Antibody substitutions at the surface of a YcgL domain

The surface this antibody Fv covers on the YcgL domain-containing protein EDC23_2505 from Thiohalophilus includes two helical stretches, a strand bearing aromatic and aliphatic side chains, neighbouring loops and the C-terminal tail. Every structure here is computed, and every effect comes from comparing modelled interfaces, not from measurement.

Target: MNAVSCYVYRSRRKPGTYVYLPVENDWSDVPEHIQQILGETEQFLELALTPERQLALCTGADVIAAIQEQGFYLQMPPGDKSVTSL

Starting design: VH: QVQLVQSGAEVKKPGASVKVSCKASGYTLTGSLFHWVRQAPGQGLEWMGYIYFRDGETKYHQNFKDRVTMTRDTSISTAYMELSRLRSDDTAVYYCARRLSGLPAGYSKPYWGQGTTVTVSS VL: DIVMSQSPSSLSASVGDRVTITCKSSQSITDNYLGFDLLAWYQQKPGKSPKLLIYWAKYRQSGVPDRFSGSGSGTDFTLTISSLQPEDFATYYCQQSSDPPTFGQGTKLEIK

Co-folded model of the target and the binder:
């Protein structure tokens, strides 16, 4: 699988929360109520992801799946138990 | 779009085992959680556990922990739930439900299979 | 496990009625991080799998008619159908997404 370009933004209001976008600064697929919770963000990283890529709290596969299905990936801080619940 | 197709209805005797399959159409994302939920006739919904498709990690509800095994086959995009030592009160419709891992629950839309009826009777 | 208590267990209503269904959790289901309530509402028709209507207590899933709305916080939640339609006769479940996830016992909405 070819690498997928990602642009990573961190929330100033919610430390430890990150958003991965496929297009730089294009928030159009992110629901407005999620954007409001995150508040002001800043670009933290630019990555080229393969499914096998190991990230601190997830894998490239997790991010690529979310981008394909909904257009972004929201990374929650460690210990949020809802991320594996139904 | 993700679509989940489950295996057909099963009739079993007490003491037997049943293995229900849940195949994702198109492709299965390794970042997927496959949950299993059952519903006895005329009753509500009961969560049984999940399997993380990437590495096969499972978590089972305490009520099923000693009788349930969840597995997956990545080559055919299929998750499985096996329930052993069946009793008559295991008669239910068994659903698989898939959502993306790592996203907050409730937001990432779960996709539900059509359900598999399992009947346990003598 | 967090117990989800729905009220009423069943009700009869006519097309055009405003209907409310309540759900109470045995403890707070507010997410410590984002501050949203981890509560979903599902609709289920006989022989069909559950359909997600409302997530995070108050946000409609895409494709859900705007006559469905959710409200409440913490432990007390309400699903409202503002003008009941023939296709809305079903059983409704609340579900919390803490660990482990649990469902209310359901509310059967019948035609009067």
């Amino acid at each position: 699988m070819n690498a997928v370009s990602c642009y990573v933004y961190r929330s100033r209001r919610k430390p430890g929360t990150y958003v991965y976008l496929p297009v730089e600064n294009d928030w159009s697929d992110v629901p407005e109520h999620i954007q409001q919770i995150l508040g002001e963000t800043e670009q933290f990283l630019e990555l080229a992801l393969t499914p096998e890529r190991q990230l601190a709290l997830c894998t490239g596969a997790d991010v690529i799946a979310a981008i394909q299905e909904q257009g972004f990936y929201l990374q929650m801080p460690p210990g949020d138990k809802s991320v594996t619940s139904l | 779009q993700v679509q989940l197709v489950q295996s057909g209805a099963e009739v079993k005797k007490p003491g037997a085992s049943v293995k229900v399959s849940c195949k994702a159409s198109g492709y299965t994302l390794t970042g997927s959680l496959f949950h299993w939920v059952r519903q006895a006739p005329g009753q509500g919904l009961e969560w049984m556990g999940y399997i993380y498709f990437r590495d096969g990690e499972t978590k089972y509800h305490q009520n099923f922990k000693d009788r349930v095994t969840m597995t997956r086959d990545t080559s055919i995009s299929t998750a499985y739930m096996e329930l052993s030592r069946l009793r008559s009160d295991d008669t239910a419709v068994y659903y698989c439900a898939r959502r993306l891992s790592g996203l907050p629950a409730g937001y990432s839309k779960p996709y539900w299979g059509q359900g598999t009826t399992v009947t346990v009777s003598s | 496990d967090i117990v989800m208590s729905q009220s009423p267990s069943s009700l009869s209503a006519s097309v055009g009625d405003r209907v409310t269904i309540t759900c109470k959790s045995s403890q707070s289901i507010t997410d410590n991080y984002l501050g949203f309530d981890l509560l979903a509402w599902y609709q289920q028709k006989p022989g069909k799998s559950p359909k997600l209507l409302i997530y995070w207590a108050k946000y409609r899933q895409s494709g859900v008619p705007d006559r469905f709305s959710g409200s409440g916080s913490g432990t007390d939640f309400t699903l409202t159908i503002s003008s009941l339609q023939p296709e809305d006769f079903a059983t409704y479940y609340c579900q919390q997404s803490s660990d482990p996830p649990t469902f209310g016992q359901g509310t059967k909405l019948e035609i009067k």

Numbering runs sequentially along each chain. Binder residues are marked heavy or light, and all others belong to the target. Each variant is made from the working design, the best so far, and compared with it.

1. Heavy Leu33 rests on the target's Thr84, heavy Arg54 on Thr59, and light Trp56 on His33 and Ile34. Does heavy Leu33→Ala + heavy Arg54→Gln + light Trp56→Val compromise recognition? Prediction: Yes, modelled recognition suffers. The alanine and valine only graze the target, the glutamine has no lasting partner, and heavy Tyr52 loses its hydrogen bond to Asp62. Reduced packing probably contributes, though no single substitution can be blamed. The starting design stays.

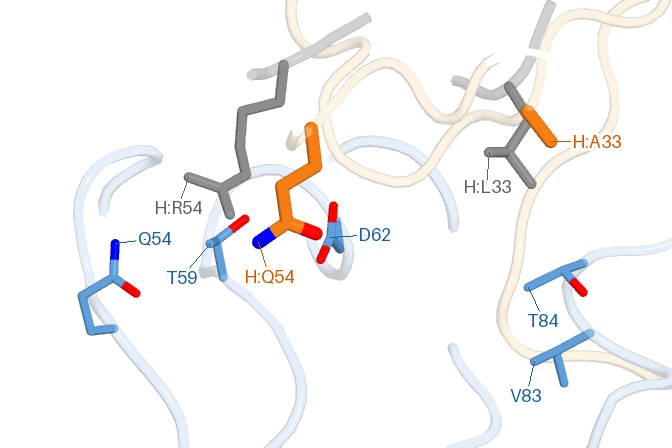
Heavy Arg54→Gln + heavy Leu33→Ala near target Thr59, Asp62 and Thr84, with old side chains gray, new ones orange and target residues blue. Each close-up shows one of several predicted models, with close polar atoms joined by dashes; the discussion ignores those that don't recur across predictions.

2. Heavy Arg99 hydrogen-bonds to the backbone of Val83 and Ser85 and lies against Leu86. Which binds more tightly, heavy Arg99→Gln or the working design? Prediction: The working design is expected to. Glutamine bonds to Ser85 and the Leu86 backbone, but the Val83 bond goes, as does the backbone bond between heavy Ala105 and Ser82. Arginine's longer reach may secure more of the tail.

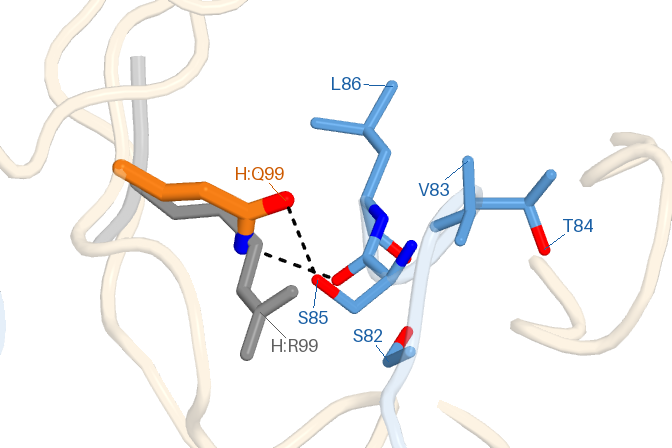
Heavy Arg99→Gln beside target Ser82 through Leu86.

3. Heavy Gly31 grazes Asp62, heavy Arg54 meets Thr59, and light Ser97 hydrogen-bonds to Ser85 and Leu86. Is heavy Gly31→Tyr + heavy Arg54→Gly + light Ser97→Tyr worth pursuing? Prediction: No, computed binding is far worse. The model cannot place this antibody reliably, so there are no new contacts to interpret. A bulky ring might crowd the tail's end, but that is conjecture.

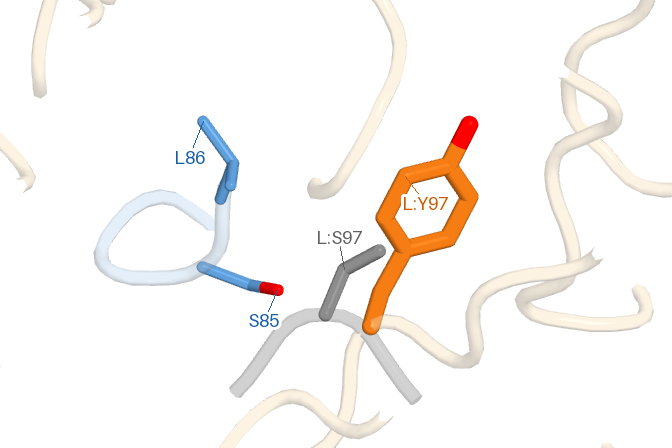
Light Ser97→Tyr beside target Ser85 and Leu86.

4. Heavy Gly102 pairs backbone to backbone with Val83, while heavy Pro104 sits on Leu74 and Met76. Would you say heavy Gly102→Pro + heavy Pro104→Thr tends to improve or spoil binding? Prediction: It seems to do neither, and the working design stays. The new proline, lacking an amide hydrogen, merely brushes Val83, and the threonine brushes Ser85. The antibody shifts, letting heavy Ser101 bond to Tyr73 and heavy Leu103 reach Leu57, which may offset the losses.

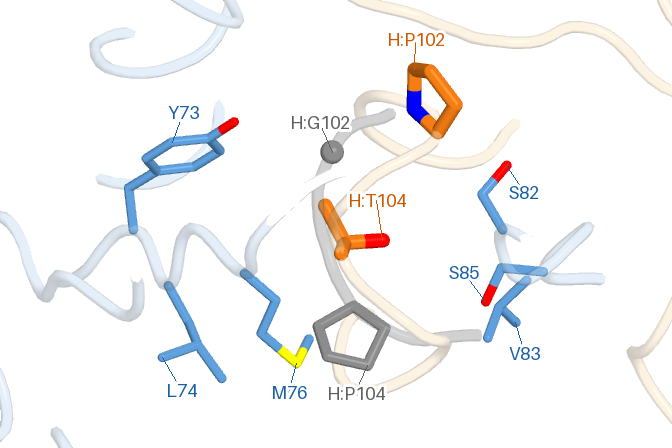
Heavy Gly102→Pro + heavy Pro104→Thr near target Tyr73, Leu74, Met76 and Val83.

5. Heavy Gly31 and heavy Lys109 only skim Asp62 and Glu69, respectively, and heavy Gly102 has its backbone bond to Val83. What does heavy Gly31→Asp + heavy Gly102→Phe + heavy Lys109→Ser do to binding? Prediction: Negative, and strongly so. No dependable model of the complex emerges. Adding an acid and removing a base near target carboxylates could be unfavourable, but the three effects cannot be separated.

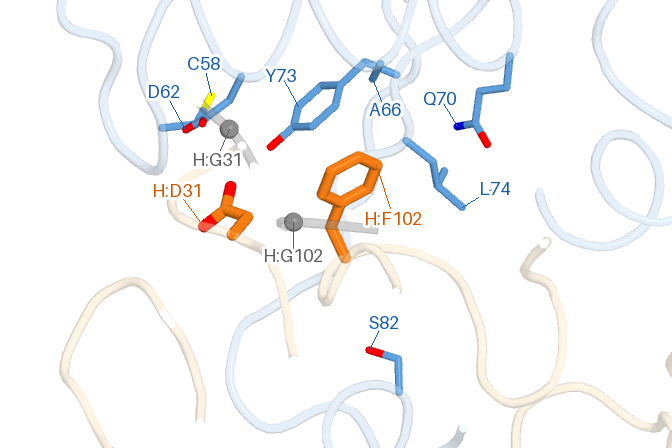
Heavy Gly102→Phe + heavy Gly31→Asp near target Cys58, Asp62 and Tyr73.

6. Heavy Thr28 has no persistent contact with the target. Does heavy Thr28→Asn compromise recognition? Prediction: No, modelled recognition is essentially unaffected. Asparagine brushes Ala61, Ala65 and Gln68 along a helix, apparently too lightly to matter. The working design is unchanged.

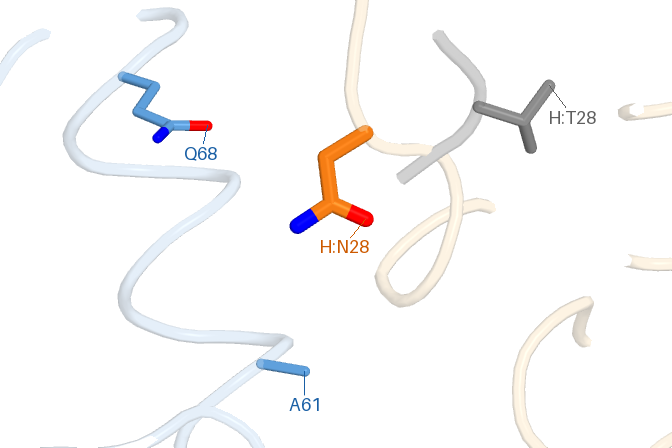
Heavy Thr28→Asn near target Ala61 and Gln68.

7. Heavy Tyr27 skims Gln68, heavy Ser101 skims Tyr73 and Val83, and heavy Gly102 bonds to the Val83 backbone. Compare heavy Tyr27→His + heavy Ser101→Ala + heavy Gly102→Phe with the working design: which binds more tightly? Prediction: The variant, as modelled, and all three substitutions carry forward. Phenylalanine keeps the Val83 bond, adds a backbone bond to Tyr73, and packs against Cys58, Asp62 and Thr84. The histidine and alanine make little or no contact. The ring plausibly helps by bridging the target's body and tail, but it is not tested alone, and variant 5 shows that it guarantees nothing.

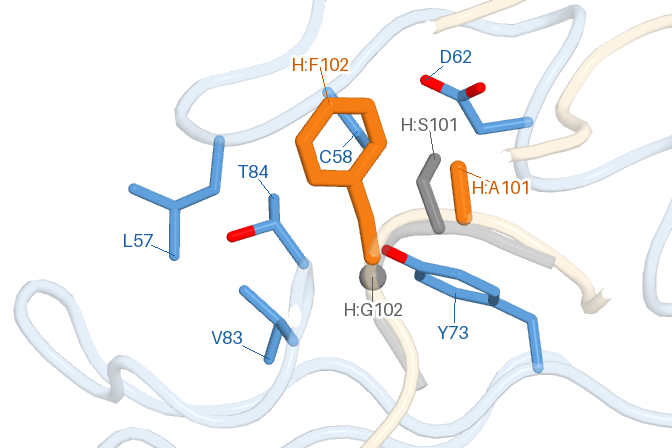
Heavy Gly102→Phe + heavy Ser101→Ala among target Cys58, Asp62, Tyr73, Val83 and Thr84.

8. Heavy Tyr107 nestles among Pro31, Ile34, Gln70 and Phe72, light Tyr59 meets His33, and light Ser97 bonds to Ser85 and Leu86. Is heavy Tyr107→Arg + light Tyr59→Leu + light Ser97→Phe worth pursuing? Prediction: No, it is expected to bind far worse. Arginine and leucine retain most of the old partners, but phenylalanine loses the bond to the Leu86 backbone. That missing hydroxyl, or a charge placed on a largely nonpolar patch, could account for the drop.

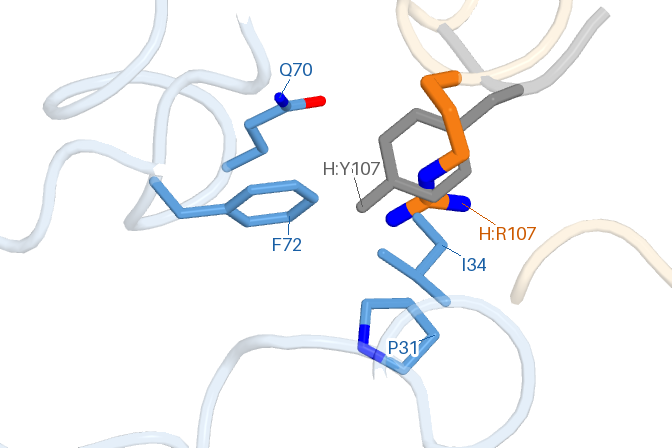
Heavy Tyr107→Arg among target Pro31, Ile34, Gln70 and Phe72.

9. Heavy Pro104 lies against Leu74 and Met76. Can you tell whether heavy Pro104→Tyr tends to improve or spoil binding? Prediction: It tends to spoil it in the model. Although larger, tyrosine only grazes Met76, Gly79 and Val83, and heavy Leu33, heavy His35 and heavy Arg99 each give up contact with part of the tail. Proline's compact ring probably fits this hydrophobic spot better, though variant 4 suggests that its loss can be compensated.

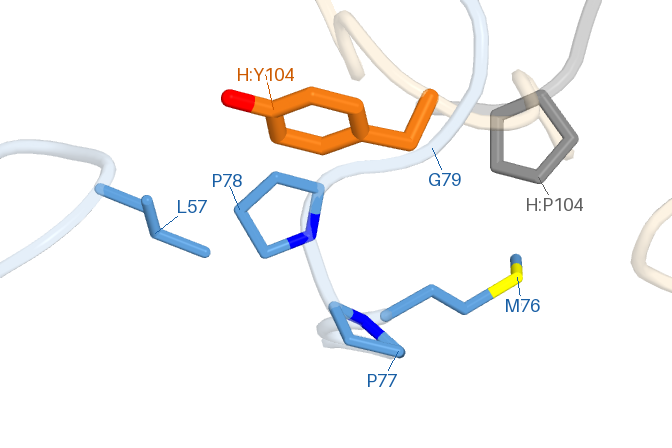
Heavy Pro104→Tyr near target Met76 and Gly79, with the old binder laid onto the new pose.

10. In the present working design, heavy Thr28 lightly touches Ala65, Gln68 and Glu69. What is the effect of heavy Thr28→Asn on binding? Prediction: Positive, and the substitution carries forward. Asparagine holds no steady contact here, so the contacts do not explain the gain. Since it is neutral in variant 6, its value seems to depend on the surrounding sequence.

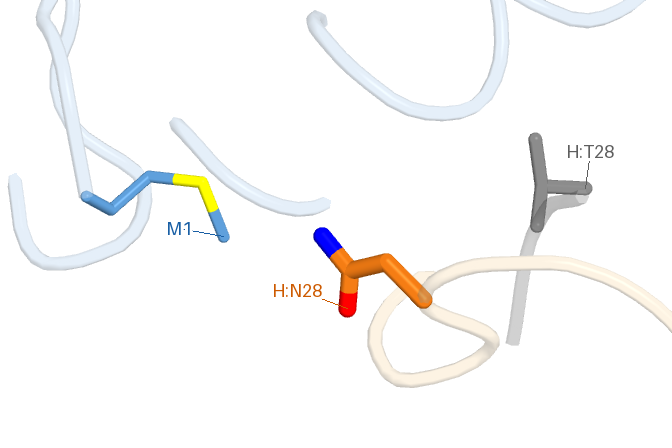
Heavy Thr28→Asn with target Met1, the old binder laid onto the new pose.

11. Heavy Phe102 packs against Cys58, Asp62 and Thr84, heavy Pro104 against Leu74 and Met76, and heavy Tyr107 against Pro31, Ile34 and Phe72. Does heavy Phe102→Val + heavy Pro104→Thr + heavy Tyr107→Phe compromise recognition? Prediction: Yes, severely. Valine rests only on Tyr73, without the backbone bonds to Tyr73 and Val83. Threonine keeps Met76, and the new phenylalanine trades Pro31 for Gln70 and Leu74. The losses at heavy position 102 are a likely cause, though not an isolated one.

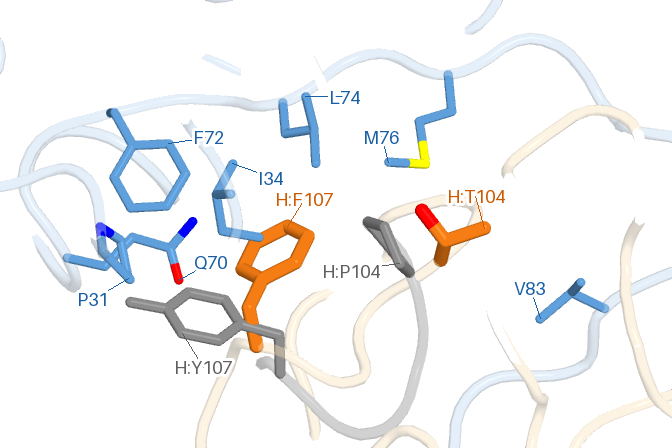
Heavy Tyr107→Phe + heavy Pro104→Thr near target Pro31, Ile34, Phe72, Leu74 and Met76.

12. Heavy Ala105 touches Ser82 and bonds to it through its backbone, while heavy Pro110 grazes Leu86. Which binds more tightly, heavy Ala105→Arg + heavy Pro110→Asn or the working design? Prediction: The working design is computed to. Arginine gives up Ser82 and only brushes Thr84 and Ser85, asparagine still grazes Leu86, and heavy Tyr52 loses Asp62. A long side chain may fit poorly where the loop runs close to the tail, although removing the proline could also matter.

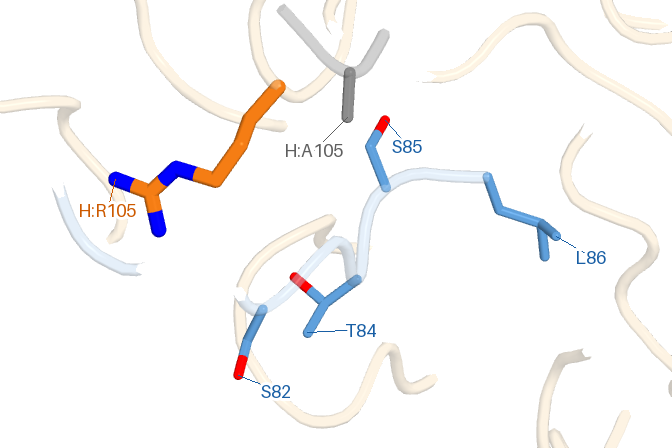
Heavy Ala105→Arg beside target Ser82, Thr84, Ser85 and Leu86.

13. Heavy Phe102 spans Cys58, Asp62 and Thr84, and light Leu34 touches Lys14, Ile37 and Met76. Is heavy Phe102→Val + light Leu34→Phe worth pursuing? Prediction: No, modelled binding is worse. The antibody shifts, and light Phe34 packs against Ile34, Ile37, Leu74 and Met76, with a backbone bond to His33. Valine only skims Ala66 and Gln70. The new light-chain contacts apparently fail to make up for what the heavy loop loses.

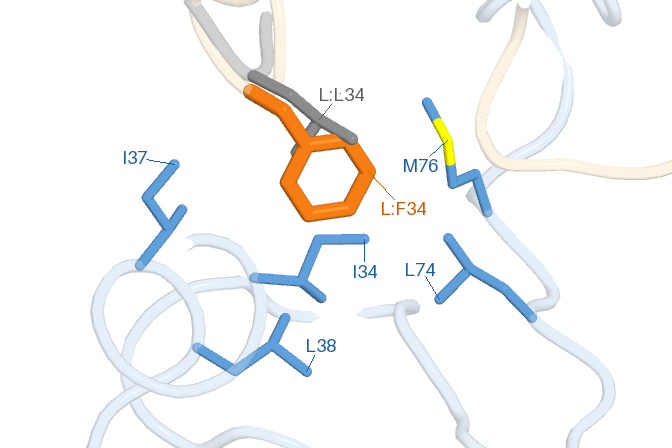
Light Leu34→Phe near target Ile34, Ile37, Leu74 and Met76, with the old binder laid onto the new pose.

14. Heavy Phe53 has no lasting target partner, while light Trp56 covers His33 and Ile34. Would you expect heavy Phe53→Tyr + light Trp56→Asn to improve or spoil binding? Prediction: It tends to improve modelled binding, and both substitutions carry forward. Neither new residue steadily touches the target. However, heavy Tyr107 now packs against and hydrogen-bonds to His33 and makes a backbone bond to Gln70, while leaving Phe72. The benefit may therefore be indirect. Removing the tryptophan might make room, but variant 1 also removes it and fares worse, and neither substitution is tested alone.

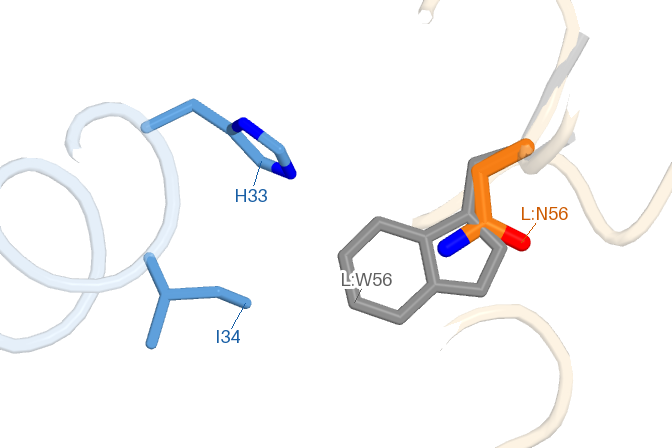
Light Trp56→Asn beside target His33 and Ile34.

15. Heavy Leu33 rests on Thr84, and heavy Ala97 just reaches Leu86. How does heavy Leu33→Asn + heavy Ala97→Tyr affect binding? Prediction: Negatively, by a wide margin. Asparagine only brushes Ser85 and Leu86, and tyrosine finds no stable partner. The antibody moves, separating heavy His35 from Ser85 and heavy Tyr50 from Thr84, which suggests that the tail's seat is disturbed.

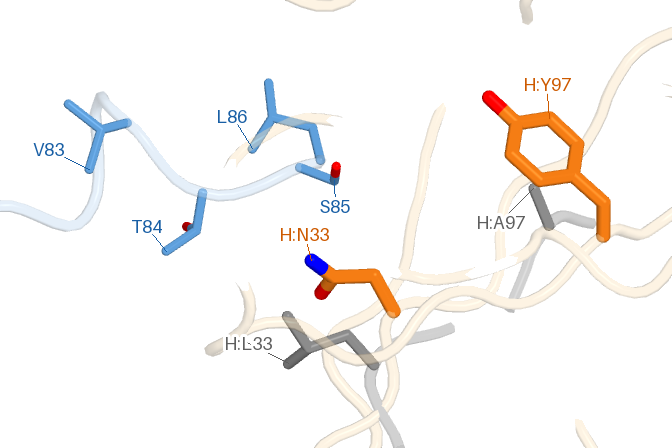
Heavy Leu33→Asn + heavy Ala97→Tyr beside target Val83 through Leu86.

16. Heavy Ala97 makes only glancing contact with Leu86. Does heavy Ala97→Tyr alone compromise recognition? Prediction: Yes, greatly. The model settles on no trustworthy arrangement, so new contacts cannot be read. This substitution is sufficient for a large predicted loss, probably because a ring does not fit so close to where the target's last residue lodges.

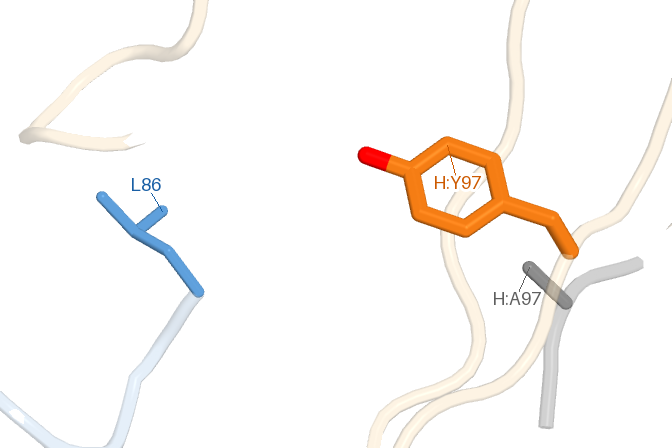
Heavy Ala97→Tyr beside target Leu86.

17. Heavy Phe102 packs against Cys58, Asp62 and Thr84, heavy Pro104 against Leu74 and Met76, and light Phe36 against Ile37. Which binds more tightly, heavy Phe102→Val + heavy Pro104→Thr + light Phe36→Gln or the working design? Prediction: The working design, by a large computed margin. In a shifted complex, valine has no steady contact, threonine keeps Met76, and glutamine only grazes that same residue. Losing aromatic packing on both chains probably contributes, but the shares are unknown.

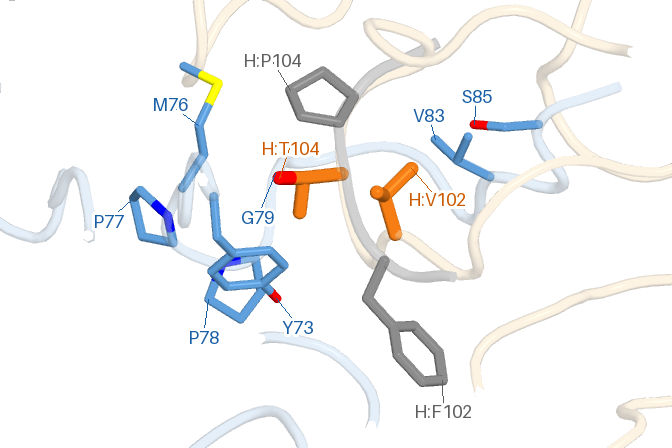
Heavy Phe102→Val + heavy Pro104→Thr near target Tyr73, Met76 and Val83.

The best design overall is variant 14, which is confidently modelled and predicted to bind far better than the start. It carries heavy Tyr27→His + heavy Thr28→Asn + heavy Phe53→Tyr + heavy Ser101→Ala + heavy Gly102→Phe + light Trp56→Asn.

Final design: VH: QVQLVQSGAEVKKPGASVKVSCKASGHNLTGSLFHWVRQAPGQGLEWMGYIYYRDGETKYHQNFKDRVTMTRDTSISTAYMELSRLRSDDTAVYYCARRLAFLPAGYSKPYWGQGTTVTVSS VL: DIVMSQSPSSLSASVGDRVTITCKSSQSITDNYLGFDLLAWYQQKPGKSPKLLIYNAKYRQSGVPDRFSGSGSGTDFTLTISSLQPEDFATYYCQQSSDPPTFGQGTKLEIK

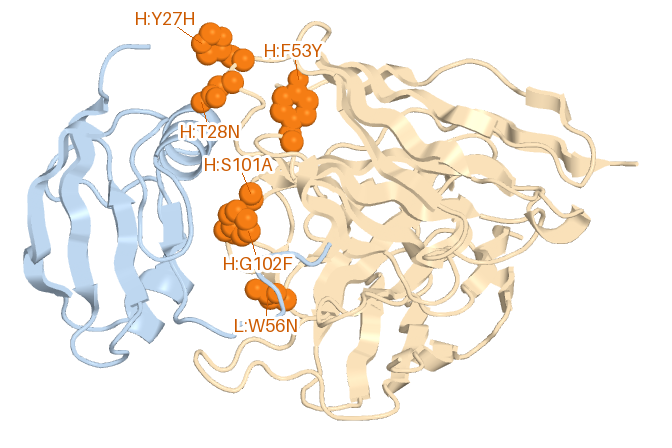
The final complex, with the target pale blue, the binder pale orange and side chains that differ from the start as orange spheres.

What does this target want from a binder? The predictions favor a close, hydrogen-bonded seat for its tail, from Ser82 to Leu86. The long heavy Arg99 and the small, polar light Ser97 bond to the tail's backbone, heavy Leu33 and heavy Tyr50 pack against Thr84, and heavy positions 97 and 105 stay small.

On the folded body, they favor a hydrophobic heavy CDR3: phenylalanine at heavy 102 reaching Cys58 and Asp62, compact proline at heavy 104 on Leu74 and Met76, and tyrosine at heavy 107 on Pro31, His33 and Ile34. The target's acids have polar partners, heavy Tyr52 for Asp62 and heavy Arg98 for Glu69, though neither is varied. Asparagine helps at heavy 28 in the later sequence, and light 56 need not be aromatic.

The clearest things to avoid, each tested alone, are tyrosine at heavy 97 or heavy 104 and glutamine at heavy 99. With less certainty, because they appear only in combinations, the predictions also disfavor valine at heavy 102, rings at light 97, arginine at heavy 105 or heavy 107, and smaller or polar replacements for heavy Leu33.